# Reading substitutions in a minibinder against a Porphyromonas hydrolase

The target is a probable HAD-superfamily subfamily IB hydrolase from Porphyromonas.

Target sequence: MSHRPIAIFDFDGTLTRCDSLLPFLRQAQPVILFWLRLPFYLAMWMCYKLRLAPADRTKAAILSTVLKGKREVECRAMGQRFVPAIESLLRPEALRCLEWHRSEGHRLVLLTASLLPCVEPWAEKTGFHTVIATLPEIKSGILTGRFEGNNCKGKEKIHRLDRALPHWRDSISYGYGDSPSDRPLLSLCTHSYYRRFPAL

Starting minibinder, 84 residues: MAEKIIRFFELMLAYLAALADPVRASGDPNAPRNLAHIDDYTTLFSKYYDKVTALKDNGEPDEVVLEAYLAFFAEYRAIIDKYN

Co-folded model of the target and the binder:
Amino acid sequence: MSHRPIAIFDFDGTLTRCDSLLPFLRQAQPVILFWLRLPFYLAMWMCYKLRLAPADRTKAAILSTVLKGKREVECRAMGQRFVPAIESLLRPEALRCLEWHRSEGHRLVLLTASLLPCVEPWAEKTGFHTVIATLPEIKSGILTGRFEGNNCKGKEKIHRLDRALPHWRDSISYGYGDSPSDRPLLSLCTHSYYRRFPAL
Amino acid sequence: MAEKIIRFFELMLAYLAALADPVRASGDPNAPRNLAHIDDYTTLFSKYYDKVTALKDNGEPDEVVLEAYLAFFAEYRAIIDKYN
């Protein structure tokens, strides 16, 4: 083992107390427009519950209300404005865990189904070395409102991680997740933490 | 199925009514546009609340109820586009 240890974190529900989608939508638009659109977001959620649409298409359709037609630089600015809201959602034990890994010189990886522009500014500020997230589709510098490729969830997380860090399996790894879809990735880690963090 | 959709429509109609009060009281220059926006949603939800309720009361199969929900959603998208 010649590679430095790697710490791989899911975002929503793992580092945060709750899903970040609604907080992002609240921040990404004037407050009155968020309240006017809330019934639409719930109607899309109902489509998912009625099995009329898969979860990833539902999420993309909801996000497109604030992202479709934006330039990449605008989306980066939206993500930057979202940083304080992310920080208010973070679990205290997640912050201690991140600091421990940082103090040990471990490679920090964020591996999340969250949309890259939404989380990337926070991840960069926090010192993540690698951010692997669901990608927005962009044509001629403009977001289309669809995802590029697959939602970064379940087996797709492993494929994306292998592609981004081809030798990560040679490292001592610490995996953090909170949902059943994280279990395949966690099973590949040297140390795995499902809905928990290590004691100091 | 029909019962879940009807309950959802009831909740959203109550939500829209509650939302109208602070918008009306706000003194915001955009209040008339925002109230018109709310009225269009309220009309849409009321229309399909009545339609799905009738489908349920007539014992229509779930497939017919789901078709009504898809039609509701298509009209909803058109209202969103009107105010974007």

Every structure and outcome here is a computed prediction rather than a measurement.

## Trial 1: F8M

Q: Binder F8, on helix 1, rests against target L42, A43 and M46. Is F8M predicted to hurt binding?

A: Yes, predicted binding suffers, so the starting design stays. Methionine keeps target A43 and M46 but misses L42, and binder Y15, L66 and Y69 also lose some packing. The flexible chain may settle less well here than the ring.

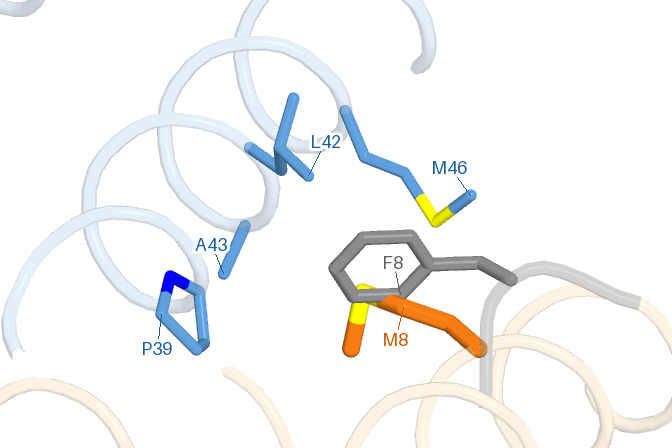
F8M beside target P39, L42, A43 and M46, with the old side chain gray, the new one orange and target residues blue. Here and below, any dashes link polar atoms that lie close in one sampled model; the text counts only contacts that most of the models share.

## Trial 2: Y76W

Q: On helix 3, binder Y76 touches target P39, F40 and A43 and hydrogen-bonds to the F40 backbone. Does modelled binding rise after Y76W?

A: No, it stays about flat, and tyrosine remains. Tryptophan touches the same residues without the hydrogen bond, suggesting that a broad ring matters more than the hydroxyl.

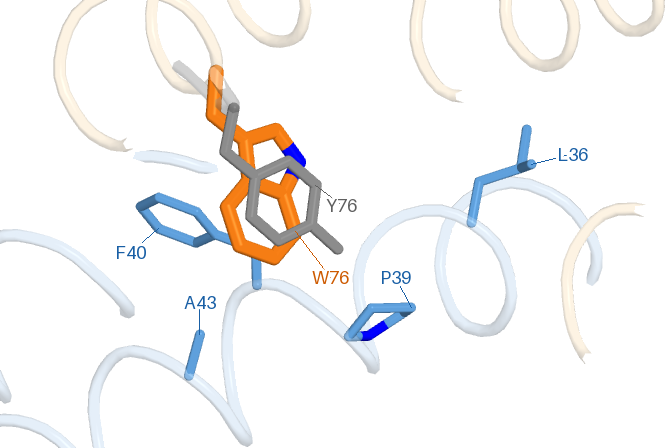
Y76W with target L36, P39, F40 and A43.

## Trial 3: Y76K

Q: Y76K puts lysine in place of that same ring over target P39, F40 and A43. Is predicted binding better, worse or the same?

A: Far worse, so tyrosine stays. Lysine reaches only target F40, while binder Y69 loses target L50 and L52. A slim, charged chain probably cannot cover this greasy patch as either ring does.

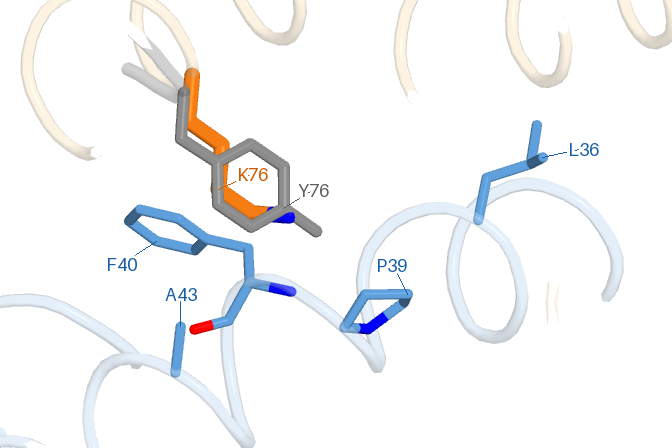
Y76K near target L36, P39, F40 and A43.

## Trial 4: M12W

Q: Binder M12, on helix 1, meets target P39 and L42. Which word fits the expected binding of M12W: stronger or weaker?

A: Weaker, and the substitution is dropped. Tryptophan adds target L38, but binder M1 and I5 lose target L50, and binder F8 loses target L42. The bulky ring may shift the helix.

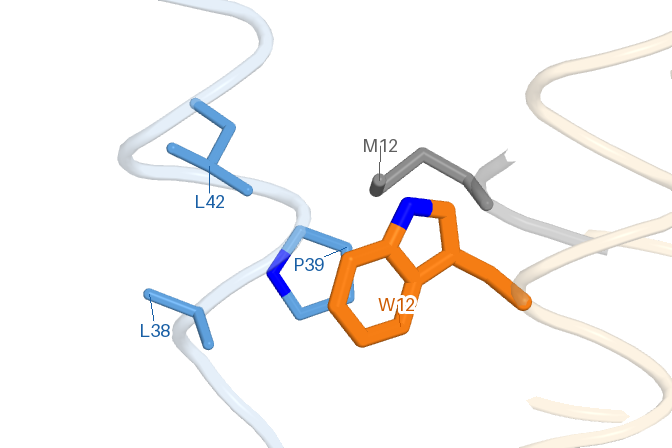
M12W with target L38, P39 and L42.

## Trial 5: M12T

Q: M12T instead shortens the side chain facing target P39 and L42. What is the expected outcome?

A: Probably unchanged binding, so methionine is retained. Threonine touches only target P39. This position seems to tolerate lost bulk better than added bulk.

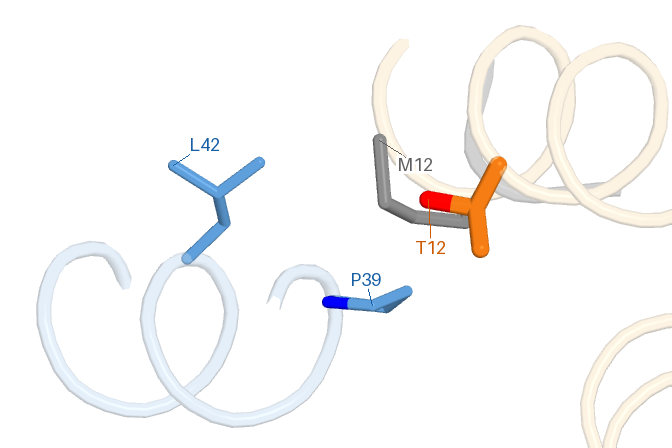
M12T beside target P39 and L42.

## Trial 6: F73L

Q: Binder F73, on helix 3, lies against target F40 and M44. Following F73L, how does the binder compare with the best design so far?

A: It is predicted to bind better, and F73L is carried forward. Leucine gives up target F40, keeps M44 and adds A43 and C47, while binder R77 gains a hydrogen bond to target S64. The smaller, branched side chain probably nestles more easily against the target helix.

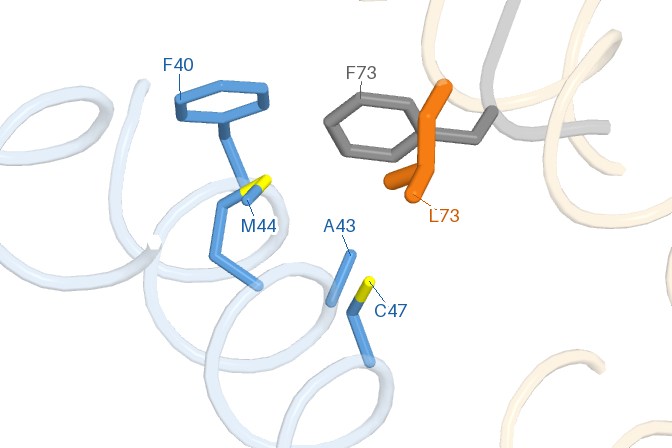
F73L with target F40, A43, M44 and C47.

## Trial 7: N84Y

Q: N84, in the binder's terminal loop, hydrogen-bonds to target R37. Is N84Y expected to hurt binding?

A: No, it is essentially neutral, and the F73L design stands. Tyrosine leans on target R37 instead, so packing may offset the lost hydrogen bond.

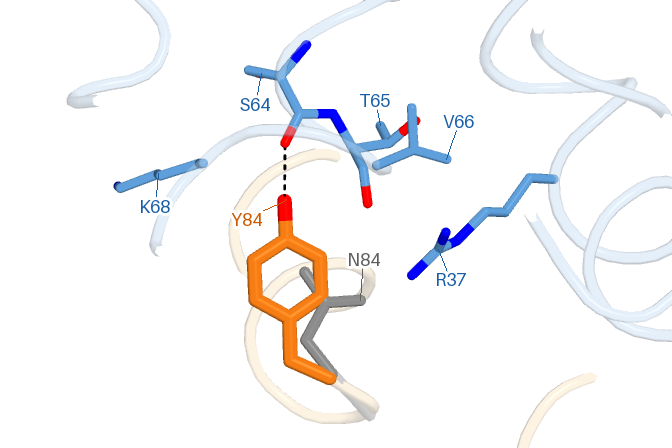
N84Y near target R37, S64, T65, V66 and K68.

## Trial 8: Y41F

Q: In the best design so far, binder Y41 on helix 2 touches target L36. Does computed binding rise when Y41F removes its hydroxyl?

A: No, it stays about level, and Y41F is set aside. Phenylalanine still touches target L36, so the hydroxyl appears to add little.

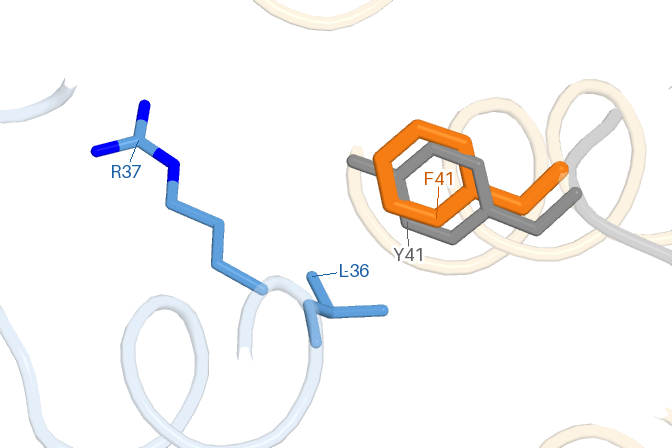
Y41F beside target L36 and R37.

## Trial 9: N34M

Q: Binder N34, on helix 2, only grazes target I32 and L36. Is N34M predicted to bind better, worse or the same?

A: About the same, so asparagine stays. Methionine settles against target I32, a nonpolar contact that may be too peripheral to matter.

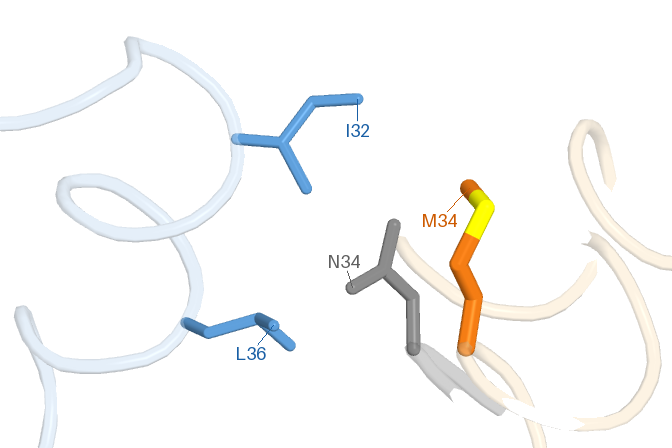
N34M with target I32 and L36.

## Trial 10: I38M

Q: One helical turn along, binder I38 contacts target L36. Is modelled binding stronger or weaker with I38M?

A: Neither; it is about equal, and isoleucine remains. Methionine keeps the contact with target L36, which either nonpolar side chain seems able to supply.

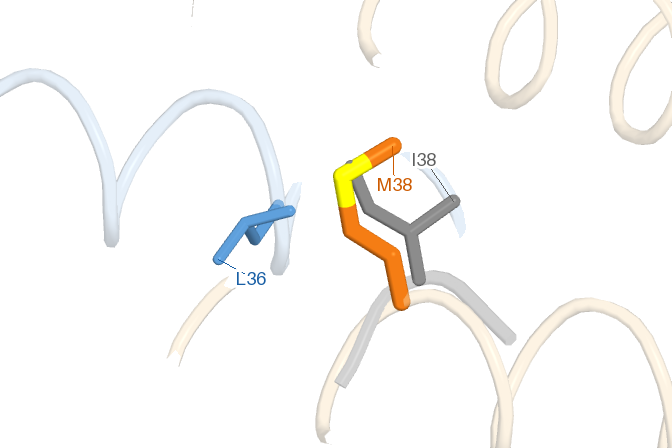
I38M next to target L36.

## Trial 11: L70I

Q: Binder L70, on helix 3, meets L52 in a target loop. What outcome is expected from L70I?

A: Probably unchanged binding, and leucine is kept. Isoleucine also meets target L52, suggesting that the position of the branch matters little here.

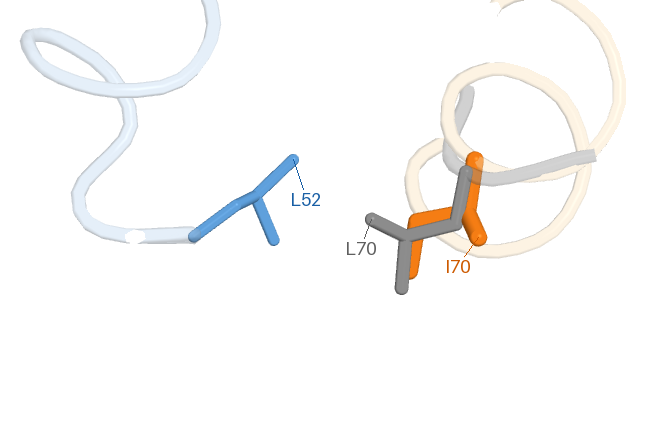
L70I beside target L52.

## Trial 12: Y41Q

Q: Y41Q replaces the helix 2 ring lying against target L36 with a polar amide. How does this binder compare with the best design so far?

A: It is predicted to bind better, and F73L+Y41Q goes forward. Glutamine hydrogen-bonds to the backbone of target L36, and binder N34 now packs against that residue. Binder R77 loses its bond to target S64 but is also no longer close to the like-charged target K68. Since phenylalanine at position 41 makes little difference, the new backbone bond is a plausible cause, perhaps helped by reduced repulsion.

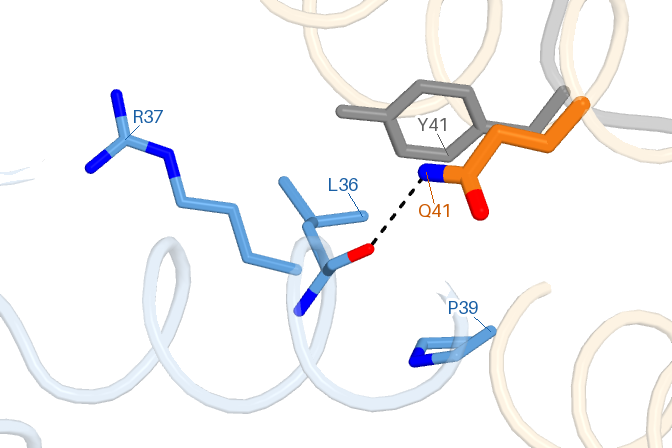
Y41Q with target L36, R37 and P39.

## Trial 13: F45V

Q: Binder F45, on helix 2, sits against target P39. Is F45V predicted to hurt binding?

A: No, it is essentially neutral, though phenylalanine stays. Valine makes no lasting target contact. Binder R77 gains hydrogen bonds to target S64 and the A61 backbone, which may compensate.

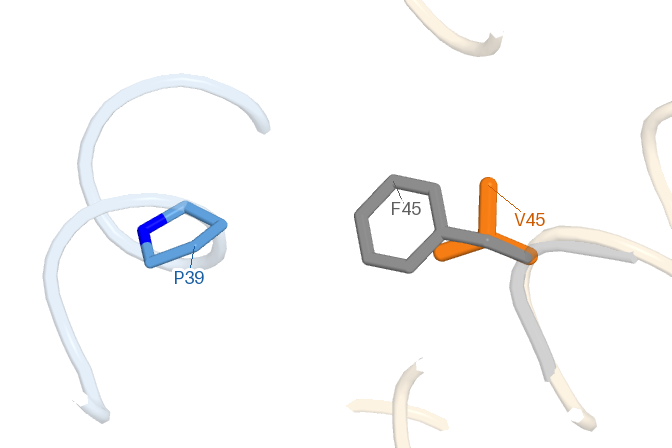
F45V near target P39.

## Trial 14: Y69L

Q: Binder Y69, on helix 3, spans target M46, C47, L50 and L52 and hydrogen-bonds to the A43 backbone. Does expected binding rise after Y69L?

A: No, it stays roughly flat, and tyrosine is retained. Leucine keeps only target M46 and L52. Binder R77 again gains hydrogen bonds but also approaches target K68, so the contacts do not clearly explain the tolerance.

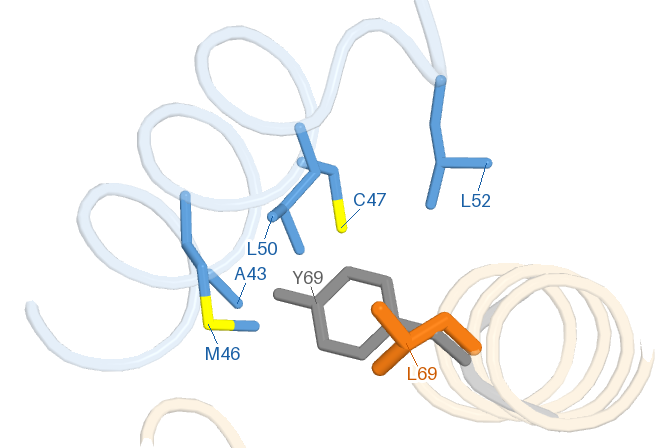
Y69L with target A43, M46, C47, L50 and L52.

## Trial 15: F8A

Q: F8A removes the helix 1 ring covering target L42, A43 and M46. Is predicted binding better, worse or the same?

A: About the same, and F8A is not adopted. Alanine merely brushes target M46. Losing the ring therefore cannot by itself explain the setback with F8M. The surrounding design differs between the two trials, and the contacts leave the contrast unresolved.

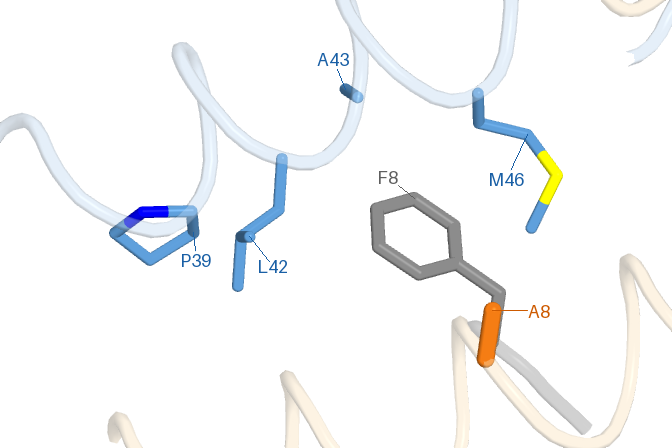
F8A beside target P39, L42, A43 and M46.

## Trial 16: R77G

Q: Binder R77, on helix 3, makes only glancing contact with target F40, M44 and A61. Is computed binding stronger or weaker with R77G?

A: Neither; it is about equal, so arginine stays. Glycine just skims target F40, suggesting that the long, charged side chain contributes little in this design.

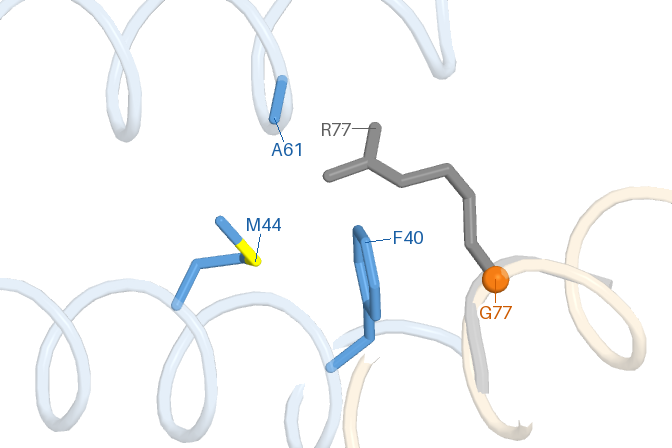
R77G with target F40, M44 and A61.

## What the predictions favor

The best design overall is F73L+Y41Q. It is predicted to bind far better than the start, and its interface is modelled with confidence.

Final sequence: MAEKIIRFFELMLAYLAALADPVRASGDPNAPRNLAHIDDQTTLFSKYYDKVTALKDNGEPDEVVLEAYLAFLAEYRAIIDKYN

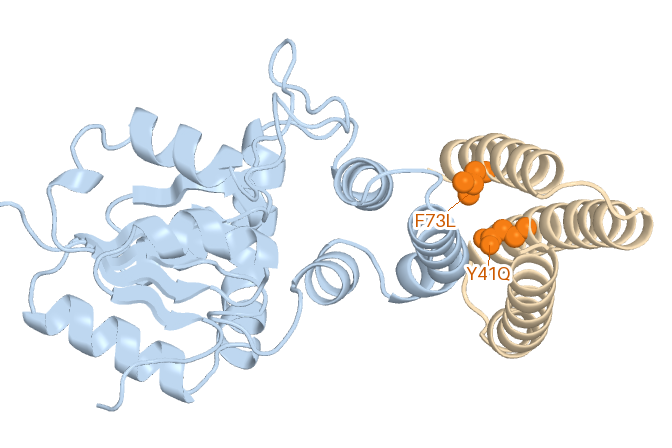
The final complex, with the target pale blue, the binder pale orange and the side chains of F73L+Y41Q as orange spheres.

The predictions favor nonpolar coverage of the target's helical surface from W35 to L50. The clearest preference is for a large aromatic side chain at binder position 76, over target P39, F40 and A43. Leucine is favored over phenylalanine at binder position 73, and glutamine at position 41, where it can hydrogen-bond to the target backbone. Binder Y15 and L19 cover the area around target W35, though no trial tests them.

Binder positions 34, 38, 45, 69, 70, 77 and 84 each tolerate the one substitution tried, which does not show that they could all change together. The predictions argue against lysine at position 76 above all, and also against bulky tryptophan at 12 and methionine at 8. On this target, they appear to favor nonpolar side chains that fit, with polar groups placed where they have a partner.